# Substitutions in a nanobody modelled against a Sphingomonas MarR regulator

The target was a MarR family transcriptional regulator from Sphingomonas. The site lay mainly on helices and combined hydrophobic side chains with adjacent arginines and several glutamates.

Target sequence: MHKRFDQSVAAIGITRSQWTLVAVIARRPGVTQREVAEILEISEASVGRSIDRLCSDGMLVRKPKEDDRRAYCIHLTDAADALLDRISTVAEAHEEALFAGFEPDDLARLEGYLDKLAANVAAAK

Starting nanobody (VHH) sequence: QVQLVESGGGLVQVGGSLRLSCVVSGSTFNILELGWYRQAPGKRREMVADIFKNGVTFYAGSVKGRFTISRDNAKKTSYLQMNNVKPEDTGVYYCRLFRYRDYWGQGTQVTVSS

The predicted pose of the binder on its target:
Amino acid sequence: MHKRFDQSVAAIGITRSQWTLVAVIARRPGVTQREVAEILEISEASVGRSIDRLCSDGMLVRKPKEDDRRAYCIHLTDAADALLDRISTVAEAHEEALFAGFEPDDLARLEGYLDKLAANVAAAK
Amino acid sequence: QVQLVESGGGLVQVGGSLRLSCVVSGSTFNILELGWYRQAPGKRREMVADIFKNGVTFYAGSVKGRFTISRDNAKKTSYLQMNNVKPEDTGVYYCRLFRYRDYWGQGTQVTVSS
Repeated sequence: MHKRFDQSVAAIGITRSQWTLVAVIARRPGVTQREVAEILEISEASVGRSIDRLCSDGMLVRKPKEDDRRAYCIHLTDAADALLDRISTVAEAHEEALFAGFEPDDLARLEGYLDKLAANVAAAK
Repeated sequence: QVQLVESGGGLVQVGGSLRLSCVVSGSTFNILELGWYRQAPGKRREMVADIFKNGVTFYAGSVKGRFTISRDNAKKTSYLQMNNVKPEDTGVYYCRLFRYRDYWGQGTQVTVSS
């Protein structure tokens, strides 16, 4: 299922992980790389590489944080907003297809099982 | 499909407290982010607080230290505890869910009176 999503999103010129990162930043103008890494539960180095690429593509800009010169605030460009709406429609349709045939109670149980696995992985670190 | 139902709004005196609740229902899975926005008359809708599934939170500077957002992932519910409210906190408070796009509740009025 994610392969079809990636193929649909690739036609727009952005990967699934890139639009997730951009979507998080869109609601938090001036968010730092550390904060994004905490939200997405990935390394700051990985976030930094993604932001570098998105800055190069004209989607994001980095600015030094006013009260901590070692930190950068991340801002979405106006050019990125319209692209987000198009990708969001594709992502929503993909999720609806993925969970077709599941009842709400089934999804709640599945989510509970996945949360437990995630907690076990986090504890093993 | 997805429905957001806010409750707990009303009249509150300056310096008082109020607790808002938002229940998410319908076909939802892995709610990454829940939040609260507000809109005063003649102003843009602004972020008040956000909370992620892993517990990370963000607050607007104007409410930091006075408001607390929390969530119960099992009940798919977010809470906004508003303490030491000020007249500028008056407005319609909207629950927000982000999954690929924004979903909004219909809003609940909070009126701070002196």

All structures and changes in binding were predicted by computation, and none was confirmed experimentally. Residues were numbered sequentially along each chain, not by an antibody scheme. Each step made one substitution in the best design so far, termed the reference.

## The CDR2 tip and the start of CDR3

Step 1 introduced N54S in CDR2, where Asn54 had hydrogen-bonded to target Glu41 and the backbone of target Glu38. The substitution boosted predicted affinity and was carried forward. Ser54 rested against Glu41 and bonded to the backbone of target Ile39, which binder Val56 now also touched. The shorter side chain may have seated the loop better, outweighing the loss of a salt bridge between binder Glu33 and target Arg28 and of packing between binder Arg96 and target Arg27.

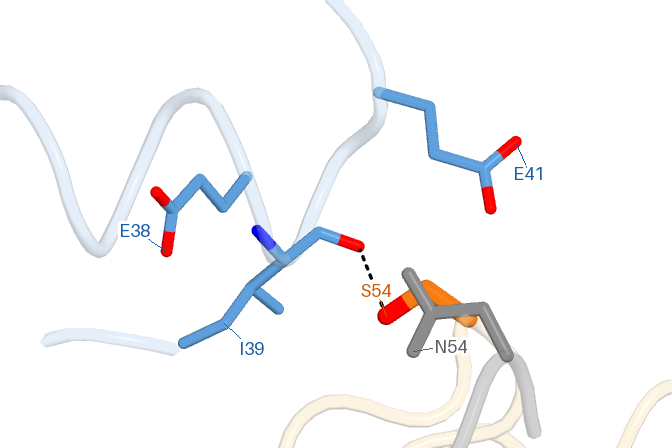
N54S is shown with the old side chain in gray, the new one in orange, and target Glu38, Ile39 and Glu41 in blue. Each close-up shows one of several predicted models, with close polar atoms joined by dashes; the description keeps to bonds found in a majority of the models.

Step 2 made F98L in CDR3, where Phe98 had lain against target Ala23 and Arg27. When binding was modelled, the variant bound more strongly than the reference and replaced it. Leu98 kept only the Arg27 contact, while binder Arg96 regained its packing against that arginine. A less bulky hydrophobic residue possibly left its neighbors more room.

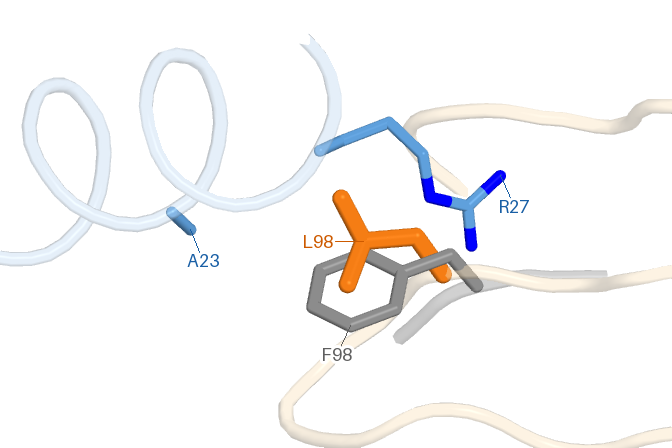
F98L is shown with target Ala23 and Arg27.

## The surface around target Glu111

Step 3 tested N30G in CDR1, where Asn30 had formed a backbone hydrogen bond with target Glu111. According to the prediction, the variant probably bound far less strongly, and it was discarded. Gly30 only grazed Glu111, binder Lys76 lost its salt bridge to that residue, and binder Phe58 parted from target Glu35. Glycine's flexibility may have loosened the loop, which can cost even a bond made through the backbone.

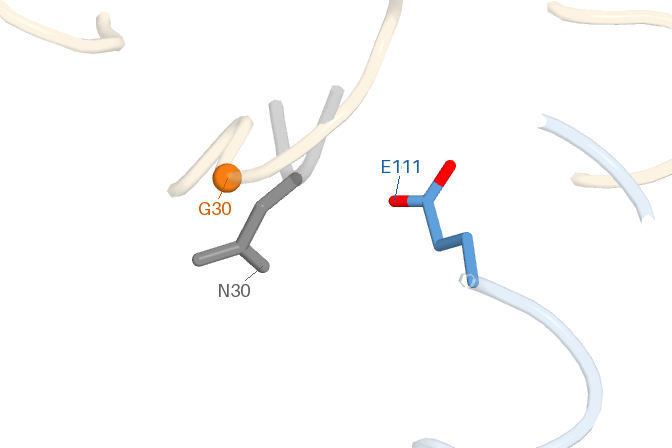
N30G is shown with target Glu111.

Step 4 introduced K53R in CDR2, where Lys53 had formed salt bridges with target Glu111 and Asp115. The substitution compromised predicted affinity and was not kept. Arg53 preserved the bridges and added packing against Glu111, but binder Lys76 and Phe58 again lost their respective contacts with target Glu111 and Glu35. The larger guanidinium group may have displaced Lys76 from their shared partner.

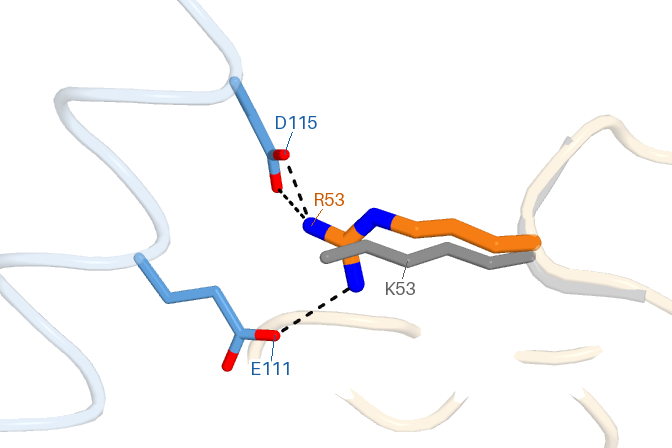
K53R is shown with target Glu111 and Asp115.

## The CDR3 and CDR2 faces

Step 5 made Y100D in CDR3. Tyr100 had nestled among target Trp19, Ser88, Ala91, Glu92 and Glu95, with a backbone hydrogen bond to Ser88 and a further hydrogen bond to Glu95. In the computed comparison, the variant bound far less strongly than the reference and was rejected. It could not be placed reliably on the target. Removing the ring and bringing a carboxylate toward the glutamates presumably combined lost packing with repulsion.

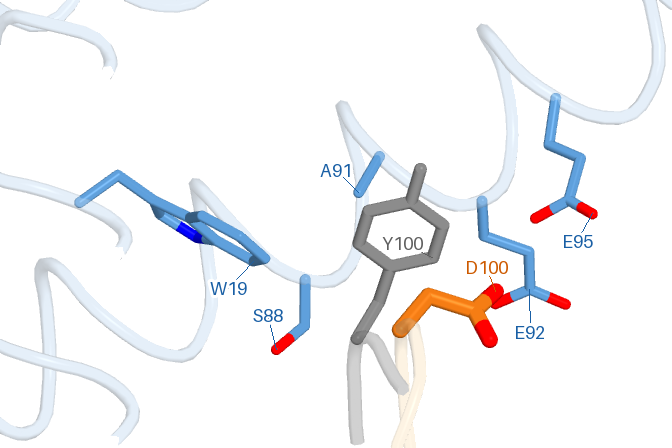
Y100D is shown with target Trp19, Ser88, Ala91, Glu92 and Glu95.

Step 6 tested L98G, removing the CDR3 side chain that leaned on target Arg27. The variant was expected to bind less strongly, so leucine stayed. Gly98 scarcely reached Arg27, and binder Glu33 and Arg96 stopped packing against it, although binder Arg99 gained a backbone hydrogen bond to it. Together with step 2, this suggested that an intermediate size suited position 98, with phenylalanine offering too much bulk and glycine too little.

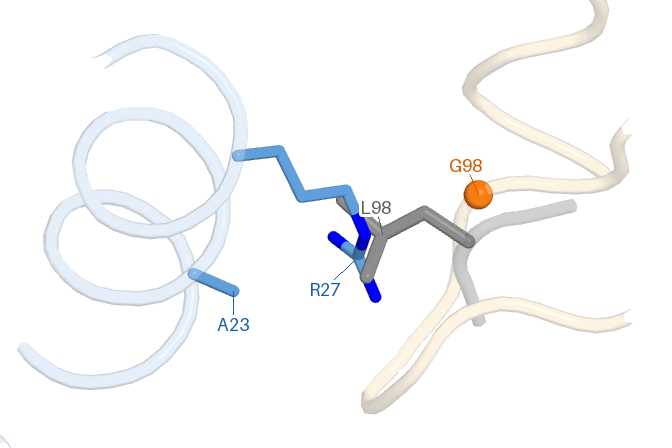
L98G is shown with target Ala23 and Arg27.

Step 7 introduced S54H in CDR2, where Ser54 had touched target Ile39 and Glu41 and bonded to the Ile39 backbone. The substitution lowered predicted affinity and was dropped. His54 still touched Glu41 but bonded to the backbone of target Glu38, as asparagine had. The nanobody shifted, moving its Phe29 from target Phe99, Leu110 and Glu111 to Asp115 and Ala118. Both larger residues thus appeared to fit this spot less well than serine.

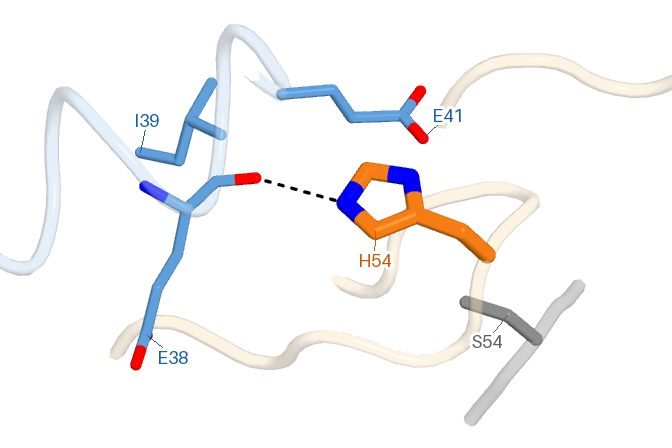
S54H is shown with target Glu38, Ile39 and Glu41, with the old binder laid onto the new pose.

Step 8 made Y100N, replacing the CDR3 ring that lay between target Trp19 and the stretch from Ser88 to Glu95. Modelled against the target, the variant bound less strongly than the reference and was set aside. Asn100 retained the hydrogen bonds to Ser88 and Glu95 but packed only against target Ala91. Binder Phe29, Asn30 and Tyr103 also lost contacts. Because its own hydrogen bonds survived, the position seemed to need the broad aromatic surface as well.

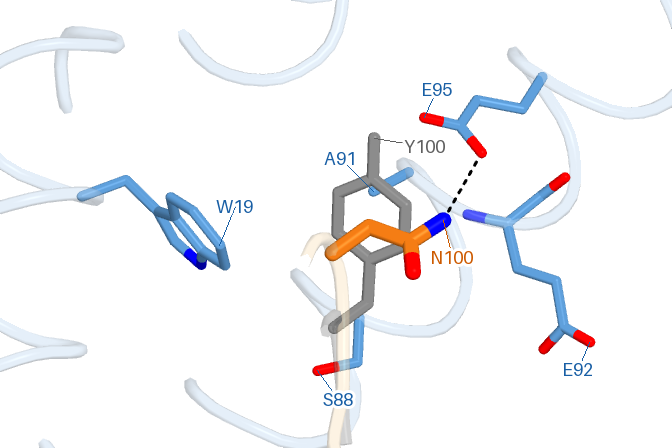
Y100N is shown with target Trp19, Ser88, Ala91, Glu92 and Glu95.

Step 9 tested F52N in CDR2, where Phe52 had pressed against target Arg28 and Ile39. Judging by the prediction, the variant probably bound far less strongly, and the reference stood. Asn52 made only marginal contact with Ile39, and the nanobody adopted a different pose. A small polar amide was likely a poor replacement for a ring that could cover both an isoleucine and an arginine side chain.

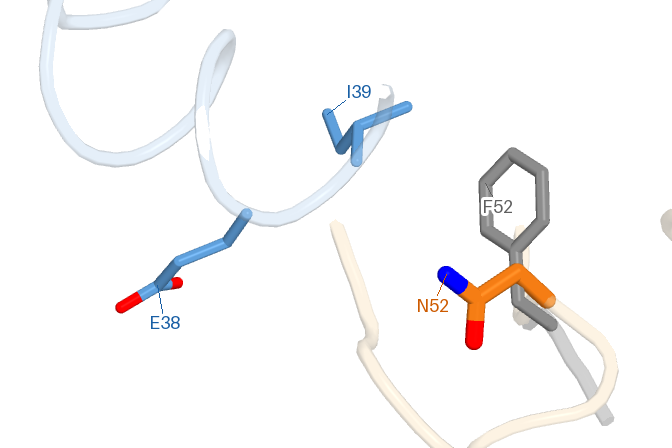
F52N is shown with target Glu38 and Ile39, with the old binder laid onto the new pose.

## CDR1 and the neighboring CDR3 surface

Step 10 introduced F29Y in CDR1, where Phe29 had sat against target Phe99, Leu110 and Glu111. The substitution severely compromised predicted affinity and was rejected. The nanobody bound in another arrangement, with Tyr29 against target Asp115 and Ala118. The largely hydrophobic original patch may have been unable to accommodate the added hydroxyl, which needs both space and a hydrogen-bond partner.

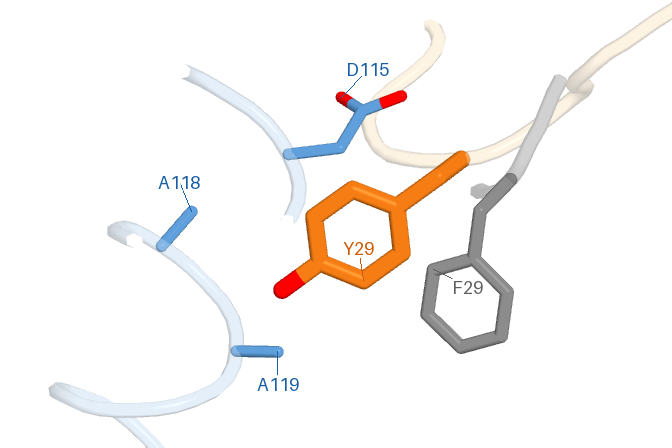
F29Y is shown with target Asp115, Ala118 and Ala119, with the old binder laid onto the new pose.

Step 11 made R99D, reversing the charge of a CDR3 residue that had formed a salt bridge with target Glu95. In the computed comparison, the variant bound about as strongly as the reference, which was retained. Asp99 merely brushed target Trp19, and the pose shifted. Binder Phe29 left its patch for target Phe5, while binder Ser27 met target Phe99 and binder Leu32 met Trp19. This new packing may have offset the losses, so the result did not show that the bridge was dispensable in the original pose.

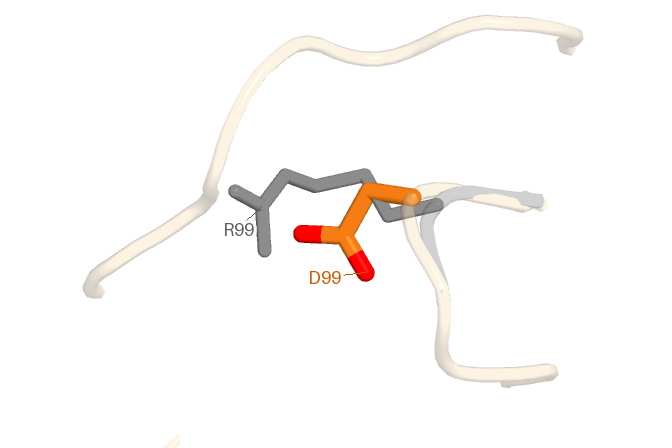
R99D is shown with the old binder laid onto the new pose and no target residue near enough to draw.

Step 12 tested I31R in CDR1, where Ile31 had made only glancing contact with target Glu111. The variant was expected to bind far less strongly and was discarded. No dependable pose emerged, and the original contact did not explain so large an effect. Isoleucine may have supported the shape of the loop itself.

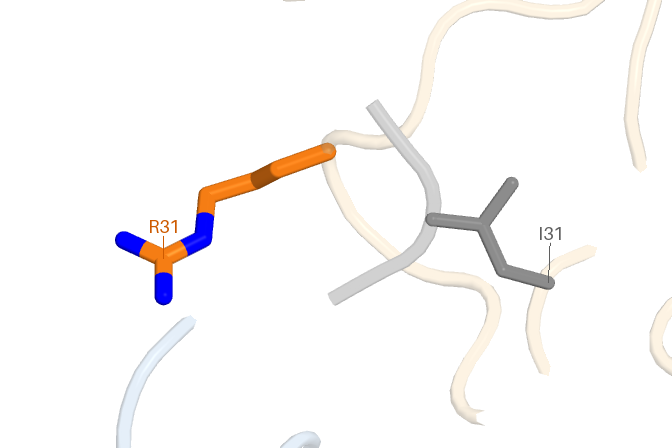
I31R is shown with the variant laid onto the earlier design's pose and no target residue near enough to draw.

## The surface around target Arg28

Step 13 introduced F58I in CDR2, where Phe58 had spanned target Arg28, Glu35 and Ile39. The substitution sharply reduced predicted affinity and was not kept. Ile58 reached only Arg28. The nanobody shifted, taking its Phe29 from the hydrophobic patch to target Ala118 and bringing its Ser27 and Arg99 to target Asp115. Hydrophobicity alone seemed insufficient here, perhaps because a branched side chain lacked the reach of a flat ring.

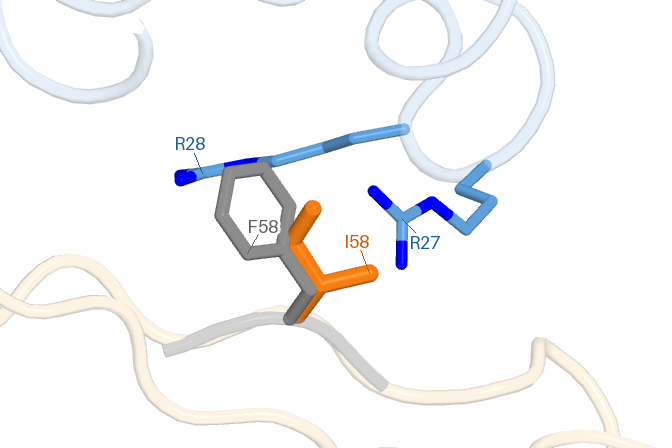
F58I is shown with target Arg27 and Arg28, with the old binder laid onto the new pose.

Step 14 made D50G in CDR2, where Asp50 had formed a salt bridge with target Arg28. When binding was modelled, the variant bound far less strongly than the reference and was dropped. Its position on the target remained uncertain. Loss of the charge facing the target's arginines was a plausible cause, although glycine could also have destabilized the local backbone.

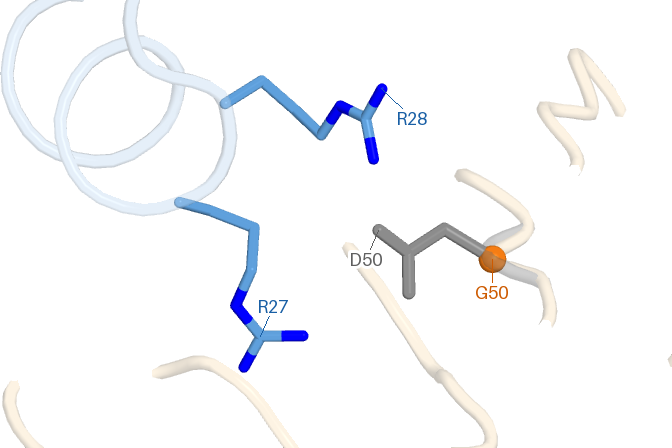
D50G is shown with target Arg27 and Arg28, with the variant laid onto the earlier design's pose.

## The ends of CDR3 and CDR1

Step 15 tested Y103N in CDR3, where Tyr103 had hydrogen-bonded to target Glu92. According to the prediction, the variant probably bound about as strongly, and the reference was unchanged. Asn103 made no persistent contact with the target. The lost bond apparently contributed little, perhaps because binder Arg101 also engaged Glu92.

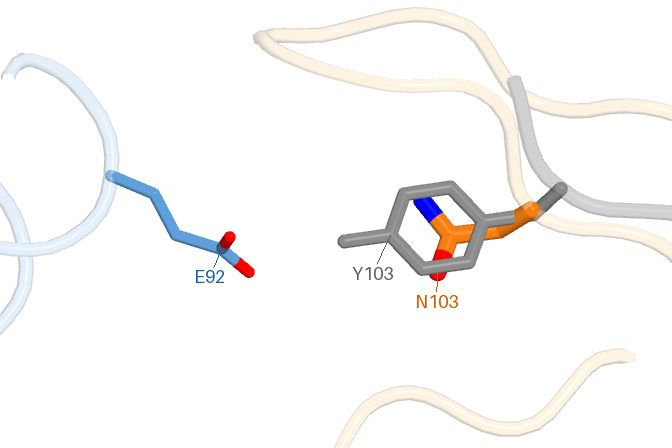
Y103N is shown with target Glu92.

Step 16 introduced E33A in CDR1. In the reference, Glu33 had lain against target Arg27 and formed a salt bridge with it. The substitution boosted predicted affinity and was carried forward. Ala33 hardly touched Arg27, but that arginine gained a salt bridge with binder Asp50, packing with binder Phe52 and a backbone hydrogen bond with binder Arg96. Shortening the side chain may have freed Arg27 to settle among better-placed partners.

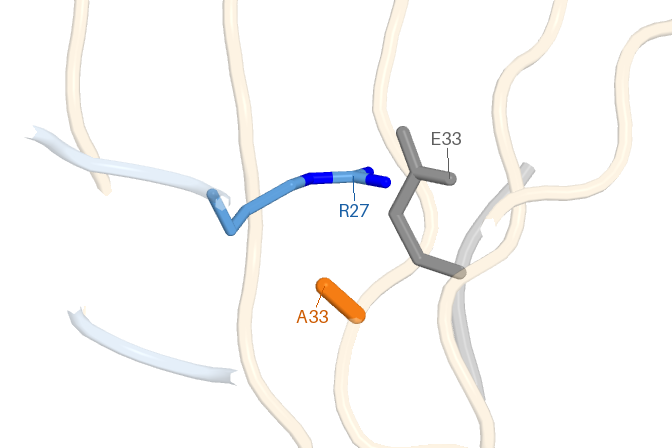
E33A is shown with target Arg27.

## The interface as a whole

The best design was N54S+F98L+E33A. It was predicted to bind far more strongly than the starting nanobody, and its interface was modelled with moderate confidence.

Final nanobody sequence: QVQLVESGGGLVQVGGSLRLSCVVSGSTFNILALGWYRQAPGKRREMVADIFKSGVTFYAGSVKGRFTISRDNAKKTSYLQMNNVKPEDTGVYYCRLLRYRDYWGQGTQVTVSS

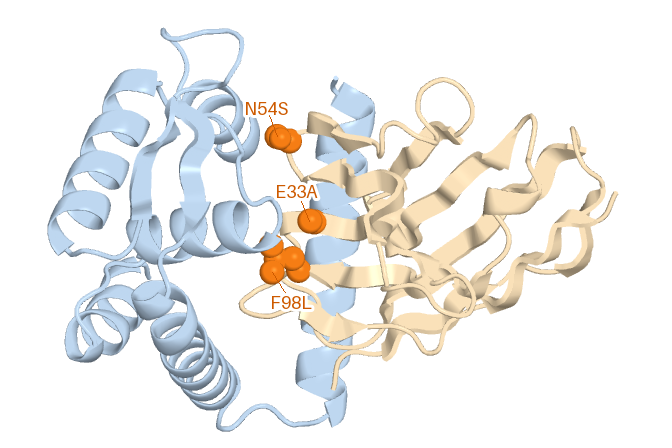
The whole final complex is shown with the target in pale blue, the binder in pale orange and the side chains that differ from the start as orange spheres.

The predictions favored aromatic binder residues on three target surfaces: Phe29 against target Phe99 and Leu110, Phe52 and Phe58 over target Arg28 and Ile39, and Tyr100 between target Trp19 and the helix bearing Glu95. Around target Arg27, they favored a binder with acidic Asp50, small Ala33 and medium-sized, hydrophobic Leu98. A short hydrogen-bonding serine suited binder position 54, and binder Asn30, Ile31 and Lys53 were each preferred to the one alternative tried. Binder positions 103 and 99 tolerated a substitution, the latter with a shifted pose.

The predictions disfavored glycine at binder positions 30, 50 and 98, loss of the ring at 52, 58 or 100, a hydroxyl on Phe29, histidine at 54, and arginine at 31 or 53. Overall, they favored keeping the aromatic packing intact while giving target Arg27 both room and a well-placed acidic partner.